# Side-chain swaps in a minibinder against CEPU-1

The binder covers a patch of Trichonephila protein CEPU-1 made of strands, neighboring loops and a little helix, where hydrophobic side chains lie among basic and polar ones. It is an 89-residue helical minibinder that meets this surface with helices 1 and 2.

Target sequence: MYCKKMEHALKRQQNFQVPFFAETASNLTVAEGRTATLPCVVENLGNYRLAWIHKDRHNLLTLHDQVITRNPRISIHHNNYRSWWLEIKDVKLEDSGHYMCQINTAPMISQTRHLEVVGNV

Starting binder: MSEREKLLDFMDRLARRLEGADSDLSISIQVSAMQILVDDGVEDPDVEEYQEEIEDALEDFQRTGDDEEAARRTEEAERRFERRRRRRQ

A model of the two together, with the target as the first chain:
């Protein structure tokens, strides 16, 4: 009985299987000179693409597995297209701000977290 | 100039022309443009035509500040690109 219900749900889900964020966004505080690691965990990514944006500067940083920014301190990583993280090496005070993880669904979905870079004083 | 350099130069120009635009509109245009350029290649003639249409729309936006017109023209450029690509298949 429940196996047939699951099969029916899966067939209907073909039209409704959309990405969603598996974890809530938490803010981060990182000391100047260290590496900031900003996670974004997504289920059902499929053929959709994940982007990282520095919202305060309106700068697209990465699109999927490609680093788009010329900033050499930025890299993008993932594990099986589910757990993603943006790395910012040697963080500087001006790196502080809001970083958005966005998925190109219609309508788009996003998750924003604040990075606070603090000095060693 | 390499394909990656052409891609980044185009995206830098888009970001500059979108200064002052609504944040959500700016992000939407940039993500859509990057996706097309990555998927179909910067040297594809249909992509080049799309790039020209986007640049024209955003040059006008820099002059007018009209976010709704910029959104309309960039969405139409995307639709024209999709129609051109489908006809080749």
């Amino acid at each position: 009985m429940y196996c047939k219900k699951m099969e029916h749900a899966l067939k209907r889900q073909q039209n409704f299987q959309v990405p969603f964020f598996a974890e809530t966004a938490s803010n981060l505080t990182v000391a100047e000179g260290r590496t900031a690691t900003l996670p974004c965990v997504v289920e059902n990514l499929g053929n959709y693409r994940l982007a990282w944006i520095h919202k305060d500067r309106h700068n697209l940083l990465t699109l999927h597995d490609q680093v788009i920014t010329r900033n050499p301190r930025i890299s993008i990583h993932h594990n099986n297209y589910r757990s993603w993280w943006l790395e910012i090496k040697d963080v500087k005070l001006e790196d502080s701000g809001h970083y958005m993880c966005q998925i190109n669904t219609a309508p788009m979905i996003s998750q924003t977290r604040h990075l606070e870079v603090v000095g060693n004083v | 100039m390499s394909e990656r350099e052409k891609l980044l130069d185009f995206m830098d120009r888009l970001a500059r022309r979108l200064e002052g635009a609504d944040s959500d509109l700016s992000i939407s245009i940039q993500v859509s443009a990057m996706q097309i350029l990555v998927d179909d290649g910067v040297e594809d003639p249909d992509v080049e035509e799309y790039q020209e249409e986007i640049e024209d729309a955003l040059e006008d936006f820099q002059r007018t500040g009209d976010d709704e017109e910029a959104a309309r023209r960039t969405e139409e450029a995307e639709r024209r690109f999709e129609r051109r690509r489908r006809r080749r298949q």

All structures and binding effects here are inferred by computation, and none has been measured. Each design is compared with the reference, meaning the best design so far, which is initially the starting binder. Swaps are always in the binder.

## D9I

D9, on helix 1, forms a salt bridge with the target's loop residue R70. Swapping it for isoleucine is predicted to be harmful, and the complex can no longer be modelled with confidence. Isoleucine cannot pair with arginine's charge, so the lost bridge is the likely cause.

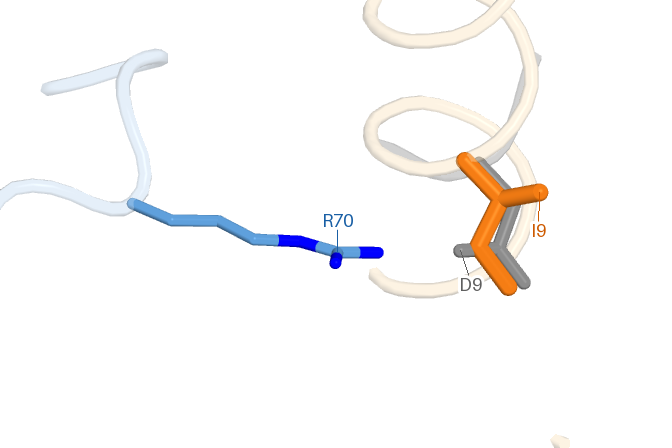
D9I beside target R70, with the old side chain gray, the new one orange and target residues blue. Dashes in these pictures mark polar contacts in a single prediction; some don't hold up in repeat predictions, and the text doesn't count them.

## L7M and S23E

L7, on helix 1, has no stable contact with the target, while S23, on helix 2, only grazes target H58. Together, the swaps are predicted to be helpful, and this design becomes the reference.

M7 makes no stable contact either, but E23 lies against target K55 and forms a salt bridge with it. That charge pair is a plausible explanation, although neither swap is tested alone.

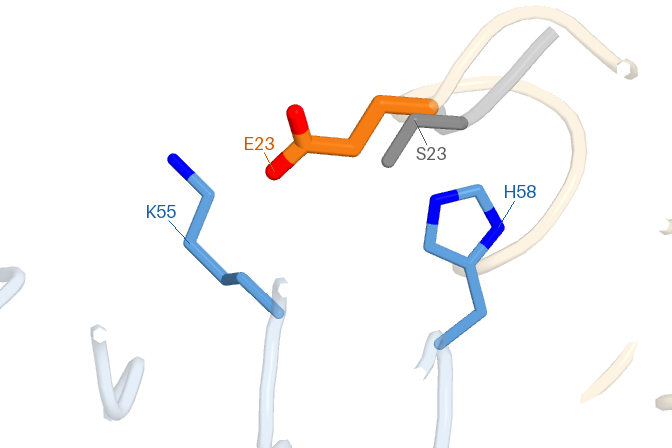
S23E with target K55 and H58.

## D12N

Like D9, helix 1 residue D12 has a salt bridge to target R70. The prediction for asparagine is very harmful, with no dependable placement of the binder. Asparagine is almost the same size as aspartate but neutral, which suggests that the charge is what matters here.

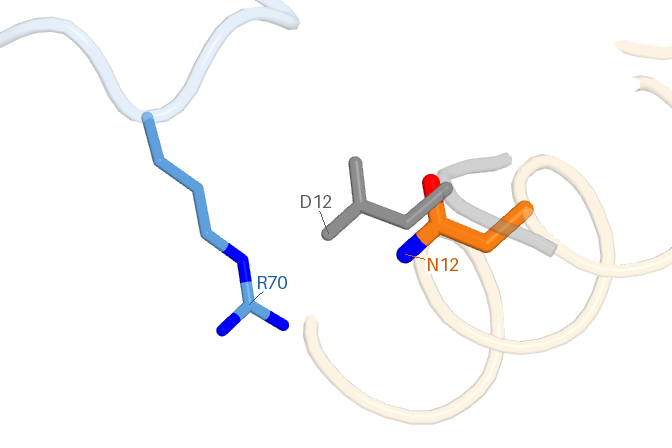
D12N with target R70.

## E23R

The reference's E23 rests against target K55 and pairs with its charge. Arginine here is predicted to be harmful and leaves the binding arrangement uncertain. Reversing the charge puts a positive group near a lysine, probably turning attraction into repulsion.

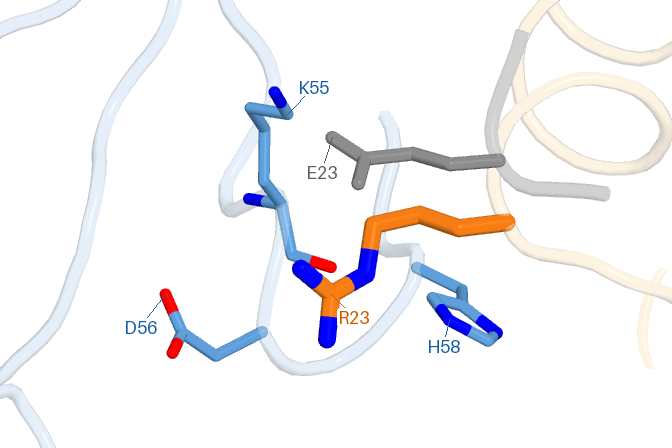
E23R with target K55, D56 and H58.

## L8D

L8, on helix 1, nestles against target I68 and R70. An aspartate in its place is predicted to be harmful, and no reliable complex emerges. Another acid near R70 might look attractive, but aspartate is short and costly to strip of water, so it is probably a poor substitute for leucine's hydrophobic contact.

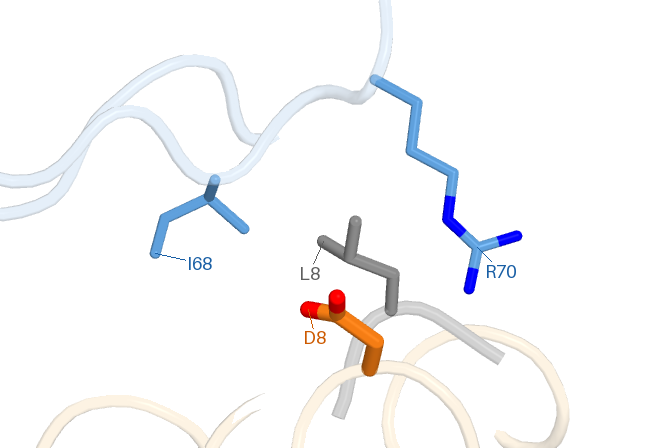
L8D with target I68 and R70.

## L8K and Q30H

This design replaces L8, the neighbor of target I68 and R70, along with Q30 on helix 2, which hydrogen-bonds to the backbone of target H58. The pair is predicted to be very harmful.

The binder's position is too uncertain to read new contacts. Lysine may be repelled by R70, and histidine may lack the geometry for glutamine's hydrogen bond, but the two effects cannot be separated.

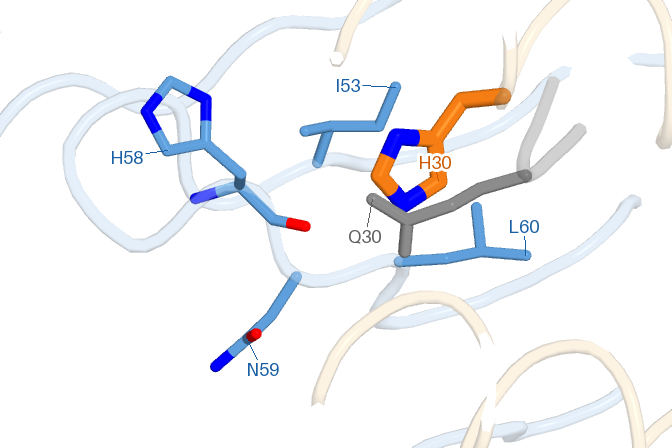
Q30H with target I53, H58, N59 and L60.

## D12E

Here D12, with its salt bridge to target R70, is lengthened by one carbon. The swap is predicted to be harmless, with no clear gain, so the reference stays.

E12 keeps the bridge and also leans on R70, while binder V38 picks up contact with target L63. Set beside D12N, this suggests that position 12 needs a negative charge and allows some freedom in length.

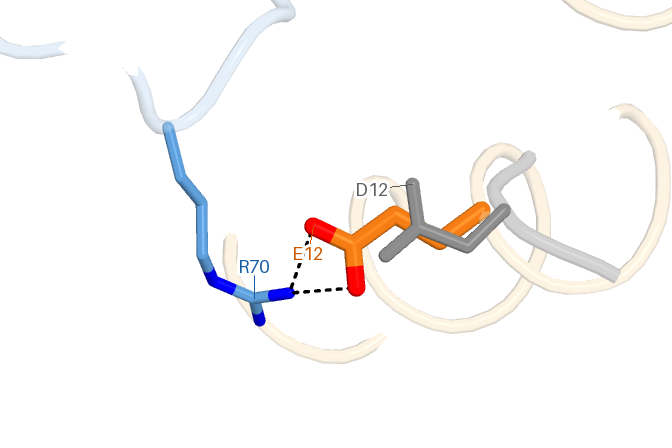
D12E with target R70.

## R73Q

R73 sits on helix 4 and has no lasting contact with the target. Glutamine is predicted to be harmless, leaving the design about level with the unchanged reference. Q73 also stays clear of the target, which probably explains why removing the charge matters so little.

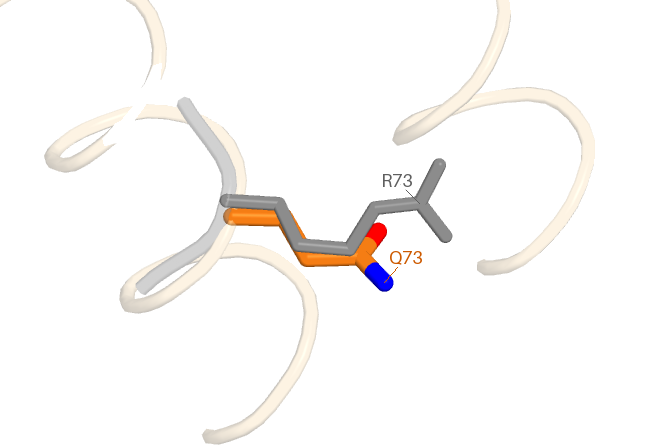
R73Q, with no target residue close enough to be drawn.

## Q35S

Q35, on helix 2, only brushes target R49, L63 and N104. Shortening it to serine is predicted to be harmless but no better, and the reference keeps Q35. S35 still makes glancing contact with R49 and L63, so the longer side chain seems to contribute little in this design.

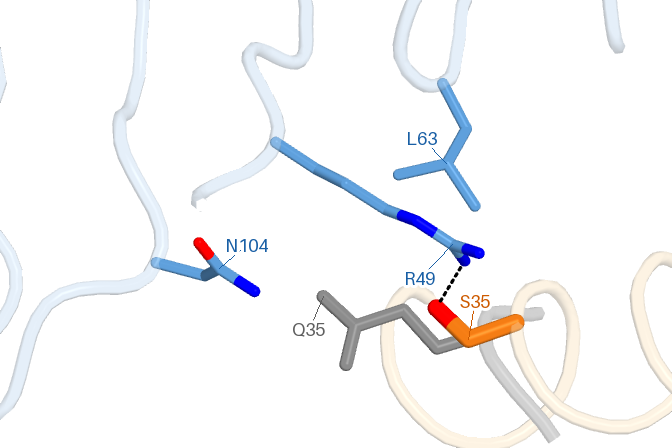
Q35S with target R49, L63 and N104.

## L8E and D12W

Both swaps are on helix 1, where L8 lies against target I68 and R70 and D12 pairs with R70. The combination is predicted to be very harmful, yielding no trustworthy model of the complex.

A hydrophobic contact and a salt bridge are replaced at once, and the acid at position 8 does not appear to stand in for the one lost at 12. Either swap could be responsible, or both.

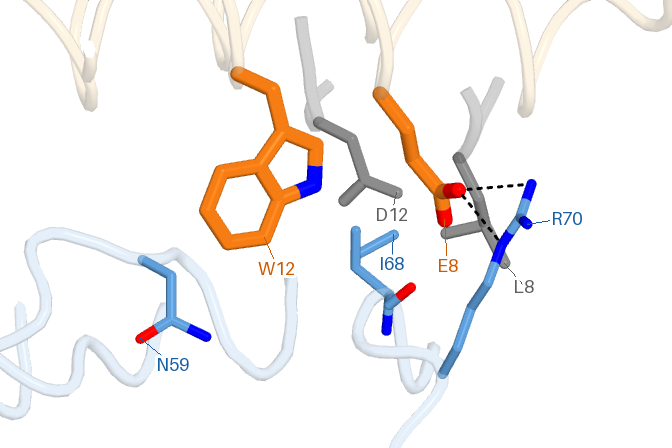
L8E and D12W with target N59, I68 and R70.

## M34H

From helix 2, M34 reaches into the hydrophobic cluster of target L60, L63 and I68. Histidine is predicted to be very harmful here, and the binder has no well-defined placement. A flexible, nonpolar methionine can adapt to these branched side chains, whereas a rigid, polar ring probably fits badly and buries unpaired nitrogens.

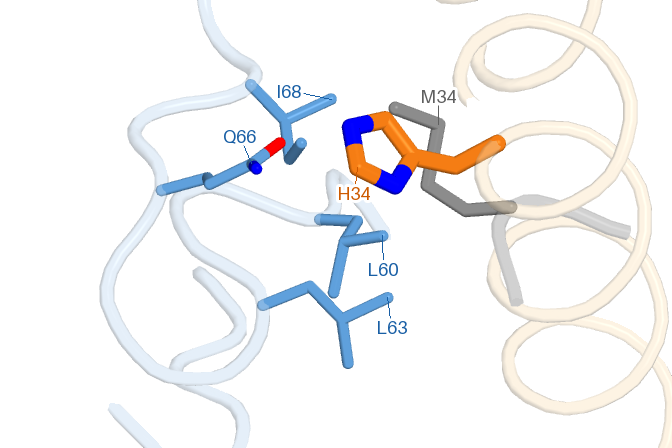
M34H with target L60, L63, Q66 and I68.

## A15K

A15, on helix 1, is only just in touch with target H58 and N59. Lysine is predicted to be very helpful, and this design becomes the reference.

K15 hydrogen-bonds to N59, and binder V38 gains contact with target L63. The long side chain probably helps by reaching a polar partner that alanine cannot bond with. The V38 contact is a weaker explanation, since it also appears with D12E without a gain.

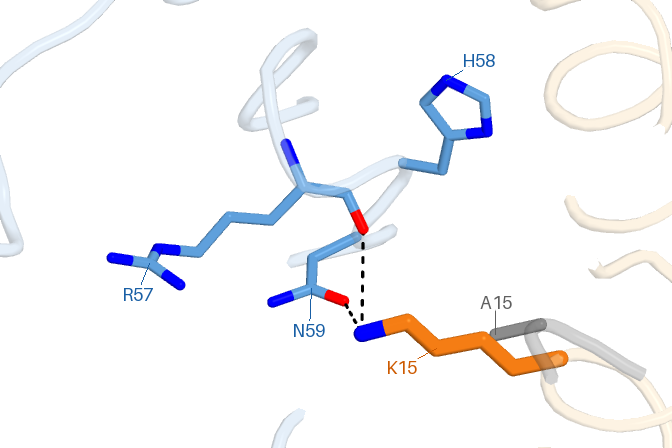
A15K with target R57, H58 and N59.

## S26T

S26, on helix 2, skims target H58. Adding a methyl group to make threonine is predicted to be harmless, with no real advantage, and the reference is kept.

T26 sits more firmly against H58. Elsewhere, binder K15 settles against target N59, and binder Q30 contacts target L60 and hydrogen-bonds to its backbone. These added contacts do not explain why the outcome is flat.

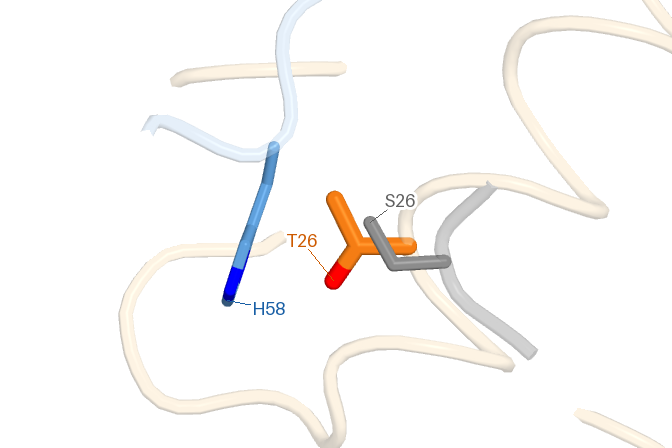
S26T with target H58.

## M11H

M11, on helix 1, has only marginal contact with target L60. The swap to histidine is predicted to be very helpful, making this the new reference.

H11 fits against both L60 and I68. Binder Q30 gains side-chain contact and a backbone hydrogen bond with L60, while binder V38 loses target L63. Since S26T produces the same Q30 contacts without a benefit, the ring's own fit is the likelier cause. The contrast with M34H suggests that histidine suits this hydrophobic patch only from the right position.

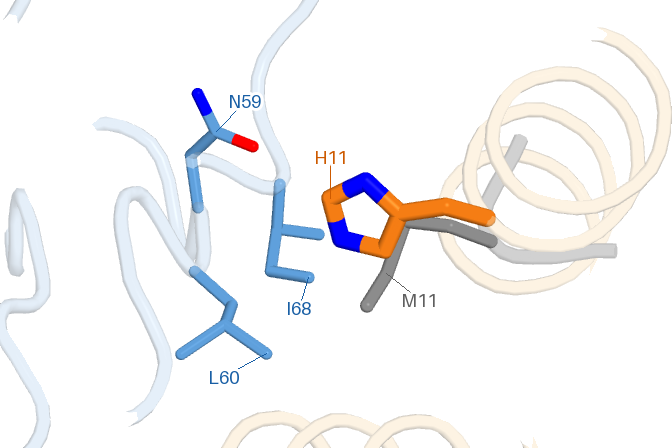
M11H with target N59, L60 and I68.

## Q30T

Q30 now hydrogen-bonds to the backbone of target H58 and L60 and lies against L60. Threonine is predicted to be harmful, so Q30 stays.

T30 keeps touching L60 but loses the hydrogen bonds, probably because it is too short. Other contacts appear: binder L8 meets target T69, H11 hydrogen-bonds to the target's I68 backbone, and S26 hydrogen-bonds to target H58. They apparently do not make up for the loss.

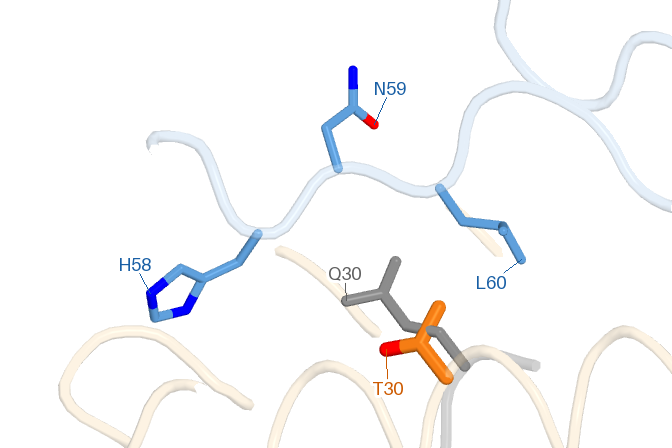
Q30T with target H58, N59 and L60.

## D39Y

D39, on helix 2, forms a salt bridge with the target's loop residue R49. Tyrosine is predicted to be harmless, though no improvement, and is not carried forward.

Y39 lies against R49 and target L63. Binder S26 gains contact with target H58, and binder Q35 loses contact with R49. The aromatic ring's packing may roughly offset the missing charge pair.

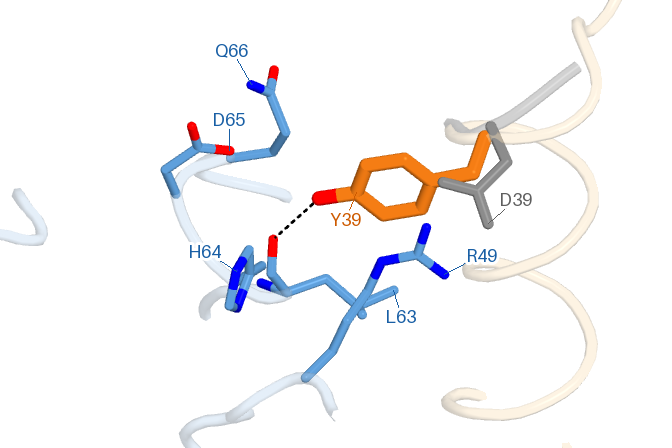
D39Y with target R49, L63, H64, D65 and Q66.

## The resulting binder and what the target favors

The best design carries L7M, M11H, A15K and S23E. It is predicted to be a large improvement on the start, and its interface is modelled with confidence.

Final binder: MSEREKMLDFHDRLKRRLEGADEDLSISIQVSAMQILVDDGVEDPDVEEYQEEIEDALEDFQRTGDDEEAARRTEEAERRFERRRRRRQ

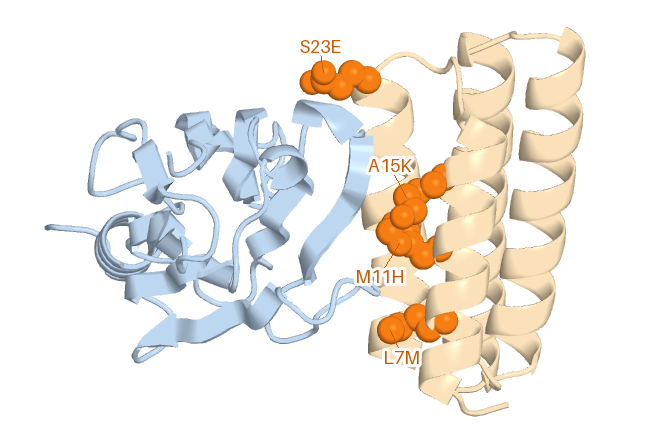
The whole final complex, with the target pale blue, the binder pale orange and side chains that differ from the start as orange spheres.

The predictions favor close packing over the target's L60, L63 and I68. In the binder, that means hydrophobic side chains at L8 and M34 and a ring like histidine at 11. In the final model, binder M7 also touches I68, and I27 covers target I53 and M100, though neither contribution is isolated.

Around this core, they favor acids facing the target's basic residues. Target R70 pairs with binder D9 and D12, where glutamate also serves at 12, and with E5 in the final model. Target K55 pairs with binder E23. Long polar side chains supply hydrogen bonds, from binder K15 to target N59 and from binder Q30 to the backbone of target H58 and L60.

There is more freedom at binder positions 26, 35, 39 and 73, where the swaps tried are predicted to change little. The predictions argue against removing the acids at 9 or 12, or putting a positive charge at 23, a charged side chain at 8, histidine at 34 or a short side chain at 30.